The target is the bacterial phenylacetic acid degradation protein PaaY.

Target sequence: MALYEYRGVAPRVHATAYVHPSASIIGDVIVGAGCYIGPGASLRGDFGAIRVGEGSNVQDNCTLHVGHGMTCLLGEWSHVGHGAVVHGARLERNALIGMNAIVMDDAVVGGSAIVAACAFVKSGMQVPAQTLVMGVPARIVRVLTDAELREKVEATNRYCELAAASLATIRRIDMSIGG

Starting minibinder sequence: MSKYGKKLEITPKEEDGENYKLVEVYYKKDGDESSSIEIDFPDEKTDEEVIDFFKNMSDEDFEALIAAINN

In silico complex, binder last:
Amino acid sequence: MALYEYRGVAPRVHATAYVHPSASIIGDVIVGAGCYIGPGASLRGDFGAIRVGEGSNVQDNCTLHVGHGMTCLLGEWSHVGHGAVVHGARLERNALIGMNAIVMDDAVVGGSAIVAACAFVKSGMQVPAQTLVMGVPARIVRVLTDAELREKVEATNRYCELAAASLATIRRIDMSIGG
Amino acid sequence: MSKYGKKLEITPKEEDGENYKLVEVYYKKDGDESSSIEIDFPDEKTDEEVIDFFKNMSDEDFEALIAAINN
């Protein structure tokens, strides 16, 4: 349902990761332990590779994709908010991509950095660690507060707990709806 | 060790009821003419914490910060 082989290459998903049945994971994709892959997310490893590090979340309706021969890499504890697009980029450990943000080819989002909702991180931009970036195109706003860093860790942990709970308790209700 | 000599000017600021610190970083690479960048820090960061933030930054990370702020 969620996992698709392409040209003989099948995704590899750790047994402790949760993947919603409405997600699409295609080809050369590796999903690490404890990850949460939400409804409608698309992780497409056809032209290139996608790697999702341990403890990460890729929330509903996100798109991860990458060009030929390249890798889209999410480090451990990456947090990719609803509807975000990460195309050919690298997220370092503990980075957060806000809902509906766009992160383009060869961008690097530094460790524990936060990309605000709806921001556009242009190709090749290096977002410094522990900073907040916002806007179109994204610009550095400031260094993050200690509270923001803690809140990010807590939010990401909640998604790890959601992954475990989802594995244990989500059941498809077998109900036919005419039409 | 670092190829950058850095000097910081930390200026407390208040705008719209929010306090923050404007941090200006004047830097020189290999004895060249000095350049500068600026970045805001939360008011909760002490001057020592601000200094440590740049002190603990690798040359590669500092170059990334310069590029990100200037573009």

All structures and binding effects described here come from computation, and none has been measured.

What happens with the binder replacement Ala68 to Leu, where the second helix rests against the target's Ile140?

Predicted binding is greatly reduced, and the starting design remains the running best. The candidate cannot be placed reliably on the target. Leucine's branched, nonpolar side chain may fit this spot awkwardly.

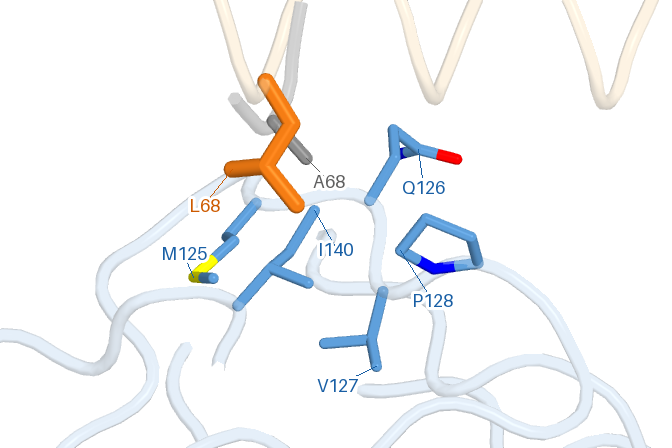
Ala68 to Leu near the target's Met125, Gln126, Pro128 and Ile140, with the old side chain gray, the new one orange and target residues blue. In every panel, a dashed line is a polar contact in that particular model; the text goes by what most predictions agree on, which may be fewer bonds.

The binder's last residue makes a backbone hydrogen bond to the target's Arg139. What does Asn71 to Trp do?

It is predicted to impair binding severely and is dropped. No dependable bound structure emerges, perhaps because the large ring suits this end of the chain less well than a small polar group.

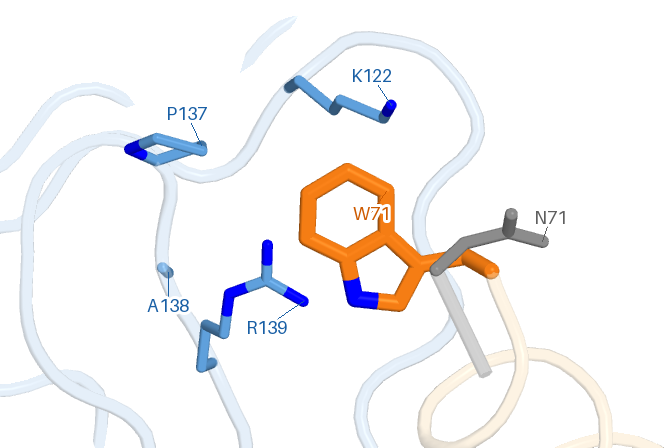
Asn71 to Trp beside the target's Lys122, Pro137, Ala138 and Arg139.

How do Ile39 to Thr and Glu44 to Gln fare together? Ile39, on the binder's third strand, lies against the target's Ile140, Arg142 and Val143. Glu44, in the following loop, touches the target's Thr145 and hydrogen-bonds to the backbone of Asp146, despite their like charges.

Predicted affinity decreases sharply, and neither is kept. The binding arrangement becomes uncertain. Threonine offers less nonpolar surface than isoleucine, a plausible cost, but the two effects cannot be separated.

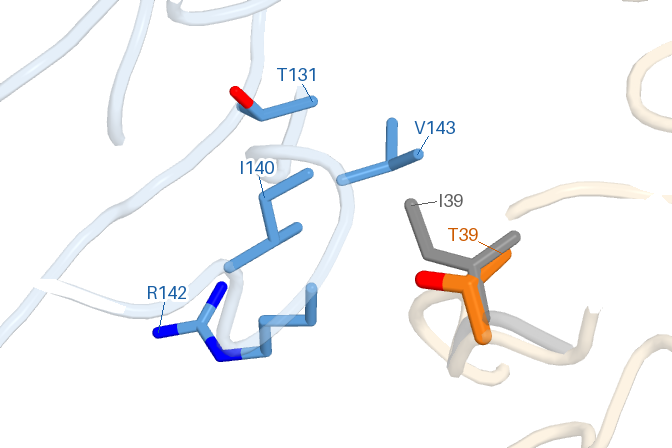
Ile39 to Thr, overlaid on the earlier pose, with the target's Thr131, Ile140, Arg142 and Val143.

What about Phe41 to Leu, at a binder strand position that leans on the target's Val143?

Predicted binding is much reduced, with no trustworthy complex, so Phe41 stays. Leucine is also hydrophobic, which suggests that hydrophobicity alone is not enough here.

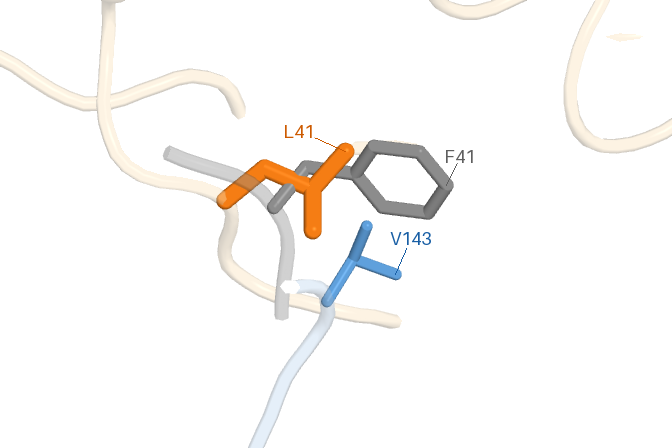
Phe41 to Leu next to the target's Val143.

What comes of Asp40 to Asn with Leu65 to Arg? The binder's Asp40 touches the target's Arg142 and pairs backbone to backbone with Val143, while Leu65, on its second helix, meets the target's Pro128.

Predicted binding is essentially unchanged, and the starting design stands. Both new residues keep the old contacts. Asn40 adds a hydrogen bond to the target's Val141 backbone, and Arg65 adds bonds to Thr131 and the Ala129 backbone. However, the binder's Ile39 leaves Ile140 and Glu44 loses its bond to Asp146, so gains and losses may cancel.

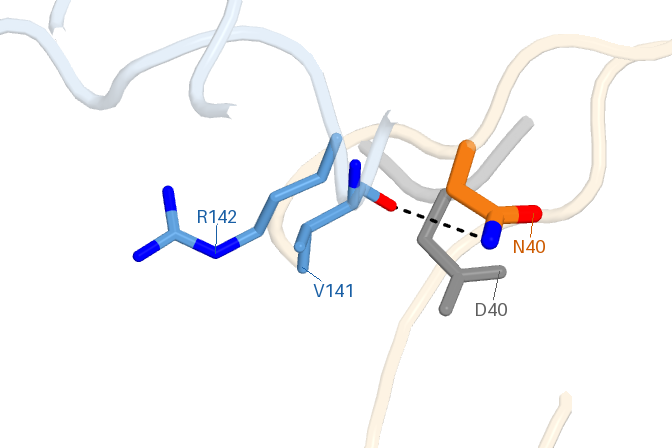
Asp40 to Asn with the target's Val141 and Arg142.

What does Phe41 to His do to the binder's contact with the target's Val143?

This replacement is predicted to impair binding badly and is discarded. The candidate finds no convincing position. Histidine keeps a ring, but a polar one, probably a poor partner for valine.

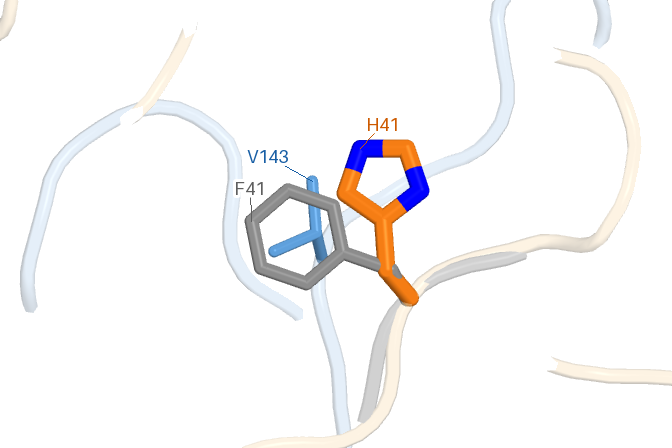
Phe41 to His next to the target's Val143.

What if the binder takes Asp61 to Asn, Glu63 to Asp, Ile69 to Leu and Asn71 to Asp at once? The first two, on the second helix, have no lasting target contact. Ile69 only grazes the target's Ile140, and Asn71 has its backbone bond to Arg139.

Predicted binding is improved, and all four enter the running best. Leu69 now sits against Ile140, while Asp71 keeps the backbone bond and forms a salt bridge with the target's Lys122. Asn61 and Asp63 still make no steady contact. Closer nonpolar packing and the charge pair could both help, though neither is tested alone.

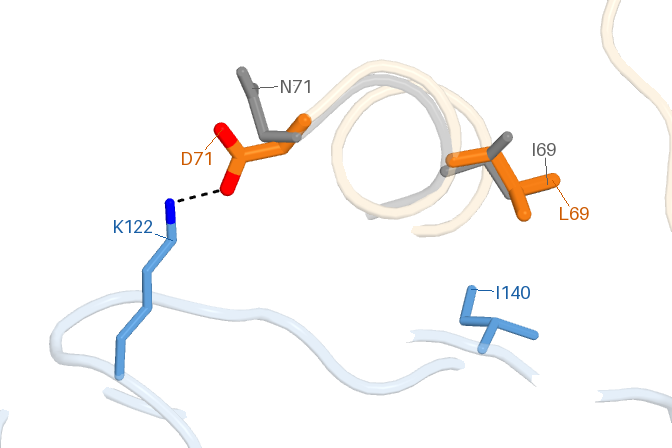
Asn71 to Asp and Ile69 to Leu with the target's Lys122 and Ile140.

How does the binder respond to Phe41 to Ser plus Leu65 to Phe, where the old residues contact the target's Val143 and Pro128 respectively?

Predicted affinity decreases, and the pair is set aside. Phe65 reaches both Pro128 and Thr131, and a few contacts appear elsewhere, but Ser41 hardly reaches Val143. Losing nonpolar cover on that valine may outweigh the additions.

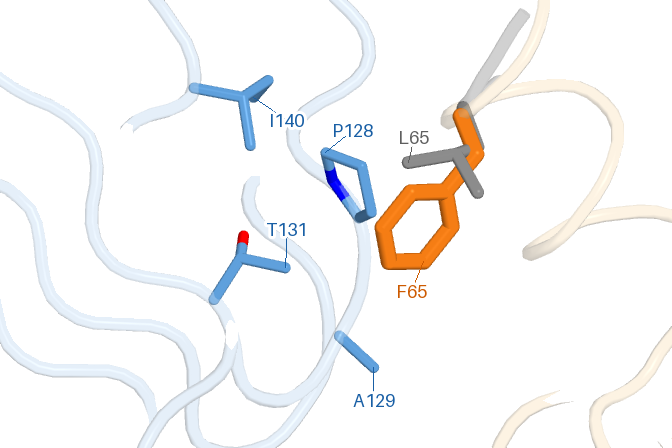
Leu65 to Phe with the target's Pro128, Ala129, Thr131 and Ile140.

What follows from Ile39 to Tyr and Asp40 to Tyr, on the binder strand that lies along the target's Ile140, Arg142 and Val143 and pairs with the Val143 backbone?

Predicted binding is drastically reduced, and the running best holds. No reliable complex forms in the prediction. Two adjacent large rings may crowd the strand pairing, although either could be responsible.

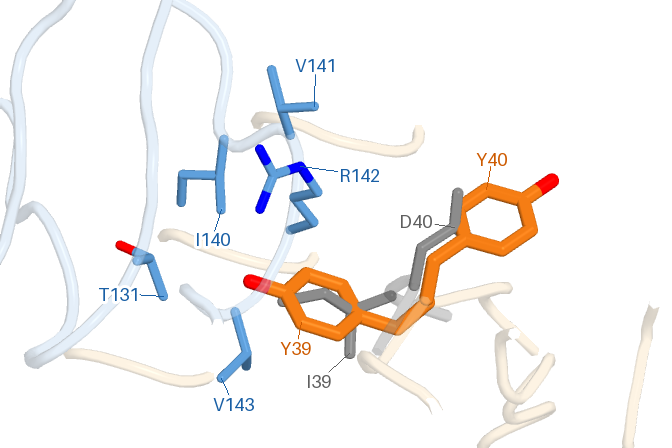
Ile39 to Tyr and Asp40 to Tyr with the target's Thr131 and Ile140 through Val143.

What is the effect of Lys3 to Gln, in a binder loop with no steady target contact, together with Phe41 to Val, opposite the target's Val143?

Predicted binding is about the same, so neither is adopted. Gln3 stays clear of the target, Val41 maintains the Val143 contact, and the binder's Ala64 now touches Pro128. A ring is apparently dispensable at 41. Valine's preference for strands might help, but the contacts do not explain why it is tolerated when leucine was not.

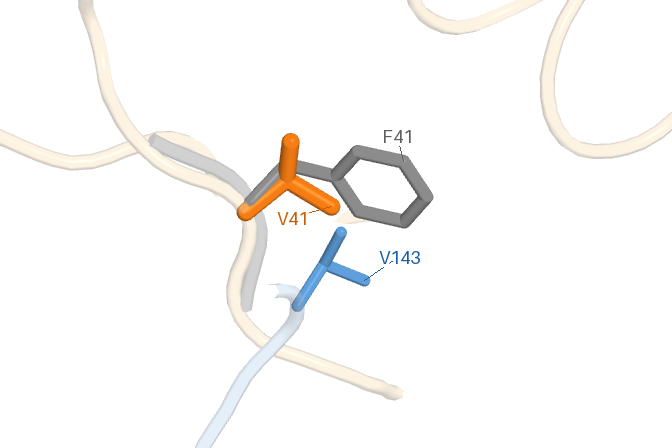
Phe41 to Val next to the target's Val143.

Just past the binder's third strand, Pro42 nestles against the target's Val143 and Thr145. How does Pro42 to Glu turn out?

Predicted affinity decreases steeply, and proline is retained. The candidate has no well-defined placement. Glutamate may loosen a loop that proline stiffens, while putting a charge against nonpolar surface.

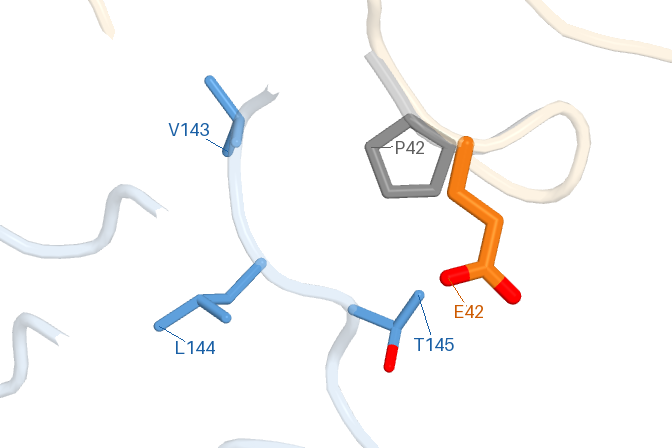
Pro42 to Glu, overlaid on the earlier pose, with the target's Val143, Leu144 and Thr145.

What does the binder's Leu65 to Phe do by itself, at the contact with the target's Pro128?

It is predicted to improve binding and joins the running best. The ring spans Pro128 and Thr131, probably covering this patch more fully, as aromatic rings often do against proline. The binder's Phe53 also gains the target's Gln130, and its Glu60 forms a salt bridge with Arg90 while nearing the like-charged Glu92. This result points to Ser41 as the liability in the earlier pair.

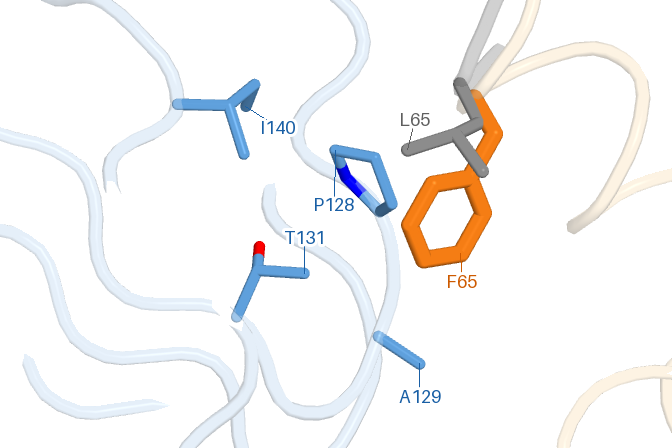
Leu65 to Phe with the target's Pro128, Ala129, Thr131 and Ile140.

What about Asp40 to Met with Phe65 to Asn? These binder residues supply the backbone pairing with the target's Val143 and the packing on Pro128 and Thr131.

Predicted binding is strongly reduced, and both are rejected. The binder shifts, with Met40 bonding to the Val141 and Val143 backbones and touching Arg142, and Asn65 moving to Arg139 and the Ile140 backbone. The binder's Glu44 and Lys45 lose their hold on the target's Thr145 and Asp146. Removing the ring may permit this slide, but methionine could contribute too.

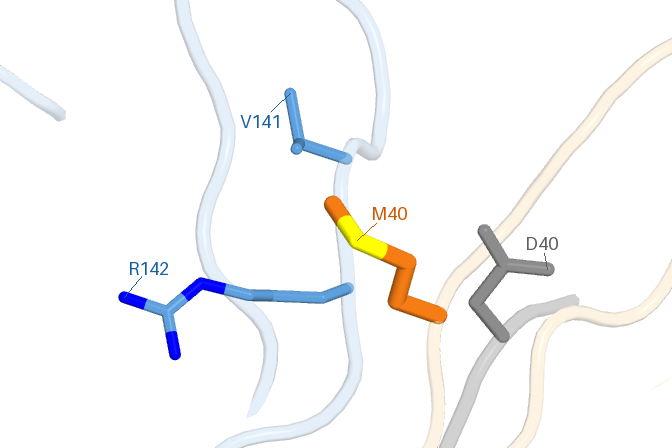
Asp40 to Met with the target's Val141 and Arg142.

How does Asp40 to Gln combine with Glu60 to Arg? The binder's Asp40 pairs with the target's Val143 backbone, and its helical Glu60 bridges to Arg90 near Glu92.

Together they are predicted to impair binding heavily, and neither is carried forward. With no credible bound structure, the cause is unclear. The longer side chain at 40 may disturb the strand pairing, or arginine may fit poorly at 60.

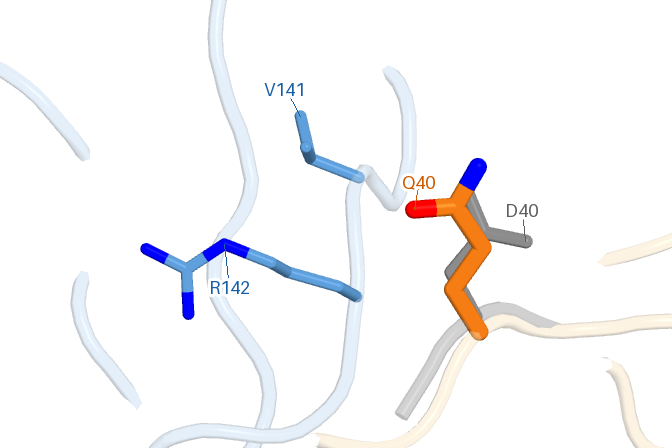
Asp40 to Gln with the target's Val141 and Arg142.

What results from Phe65 to Arg, where the binder's ring covers the target's Pro128 and Thr131?

Predicted affinity decreases greatly, no pose is dependable, and Phe65 stays. Arginine probably cannot match the ring's packing. It was tolerated earlier alongside Asn40, when compared with leucine, so its effect may also depend on the surrounding sequence.

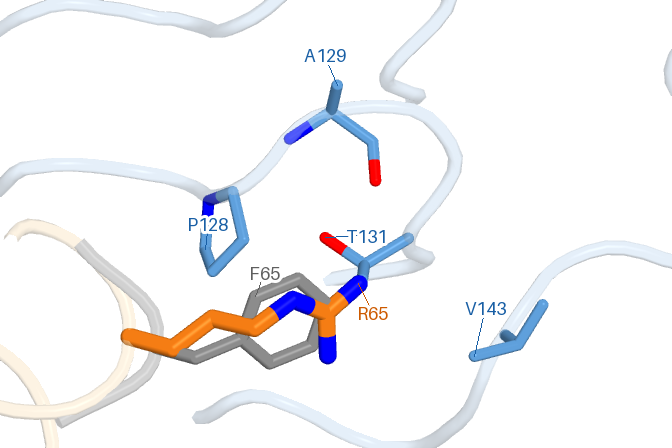
Phe65 to Arg, overlaid on the earlier pose, with the target's Pro128, Ala129, Thr131 and Val143.

What do Glu60 to Lys and Ala68 to Glu do on the binder's second helix? Glu60 sits near the target's Arg90 and Glu92, and Ala68 touches Pro128 and Ile140.

Predicted binding is improved, and this candidate becomes the running best. Lys60 switches the salt bridge to Glu92, now lying near the like-charged Arg90. Glu68 gives up Pro128 but contacts Met125, Gln126 and Ile140, and hydrogen-bonds to the Gln126 backbone. Unlike leucine, glutamate offers a slim stem with a polar tip, which may suit this loop edge. Neither replacement can be credited alone.

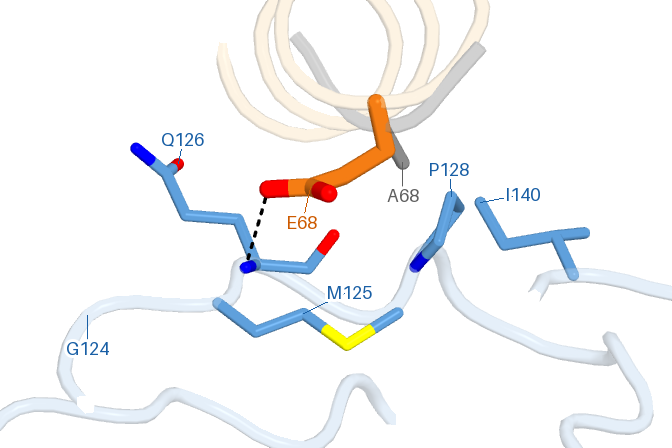
Ala68 to Glu with the target's Gly124, Met125, Gln126, Pro128 and Ile140.

That candidate is the best overall, with a confidently modelled interface and predicted binding much improved over the start. It carries Glu60 to Lys, Asp61 to Asn, Glu63 to Asp, Leu65 to Phe, Ala68 to Glu, Ile69 to Leu and Asn71 to Asp.

Final sequence: MSKYGKKLEITPKEEDGENYKLVEVYYKKDGDESSSIEIDFPDEKTDEEVIDFFKNMSDKNFDAFIAELND

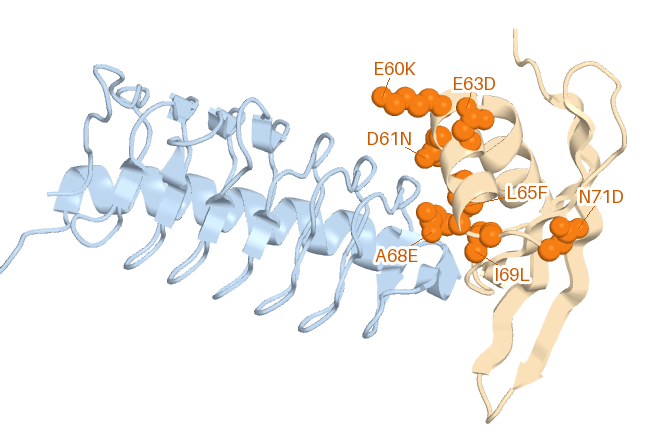
The final complex, with the target pale blue, the binder pale orange and side chains that differ from the start as orange spheres.

What, then, does PaaY want from a binder?

The predictions favor a strand paired with the target's Val143 backbone through binder position 40, where short aspartate or asparagine is tolerated. Around that valine they favor nonpolar Ile39, Phe53, Pro42 and phenylalanine or valine at 41. The binder's Glu44 and Lys45 extend the interface to the target's Thr145 and Asp146.

On the second helix, the predictions favor an aromatic ring at 65 over the target's Pro128 and Thr131, the only gain traced to a single replacement. As parts of combinations, they also favor binder Leu69 against Ile140, Glu68 beside Gln126 and Lys60 near Glu92. Asp71 came with a gain too, though its salt bridge is not among the final contacts.

They argue against leucine, histidine or serine at binder position 41, glutamate at 42, leucine at 68, tryptophan at 71, and trading the ring at 65 for a polar side chain. Threonine or tyrosine at 39 and larger residues at 40 also warrant caution, though each was tried only in combination.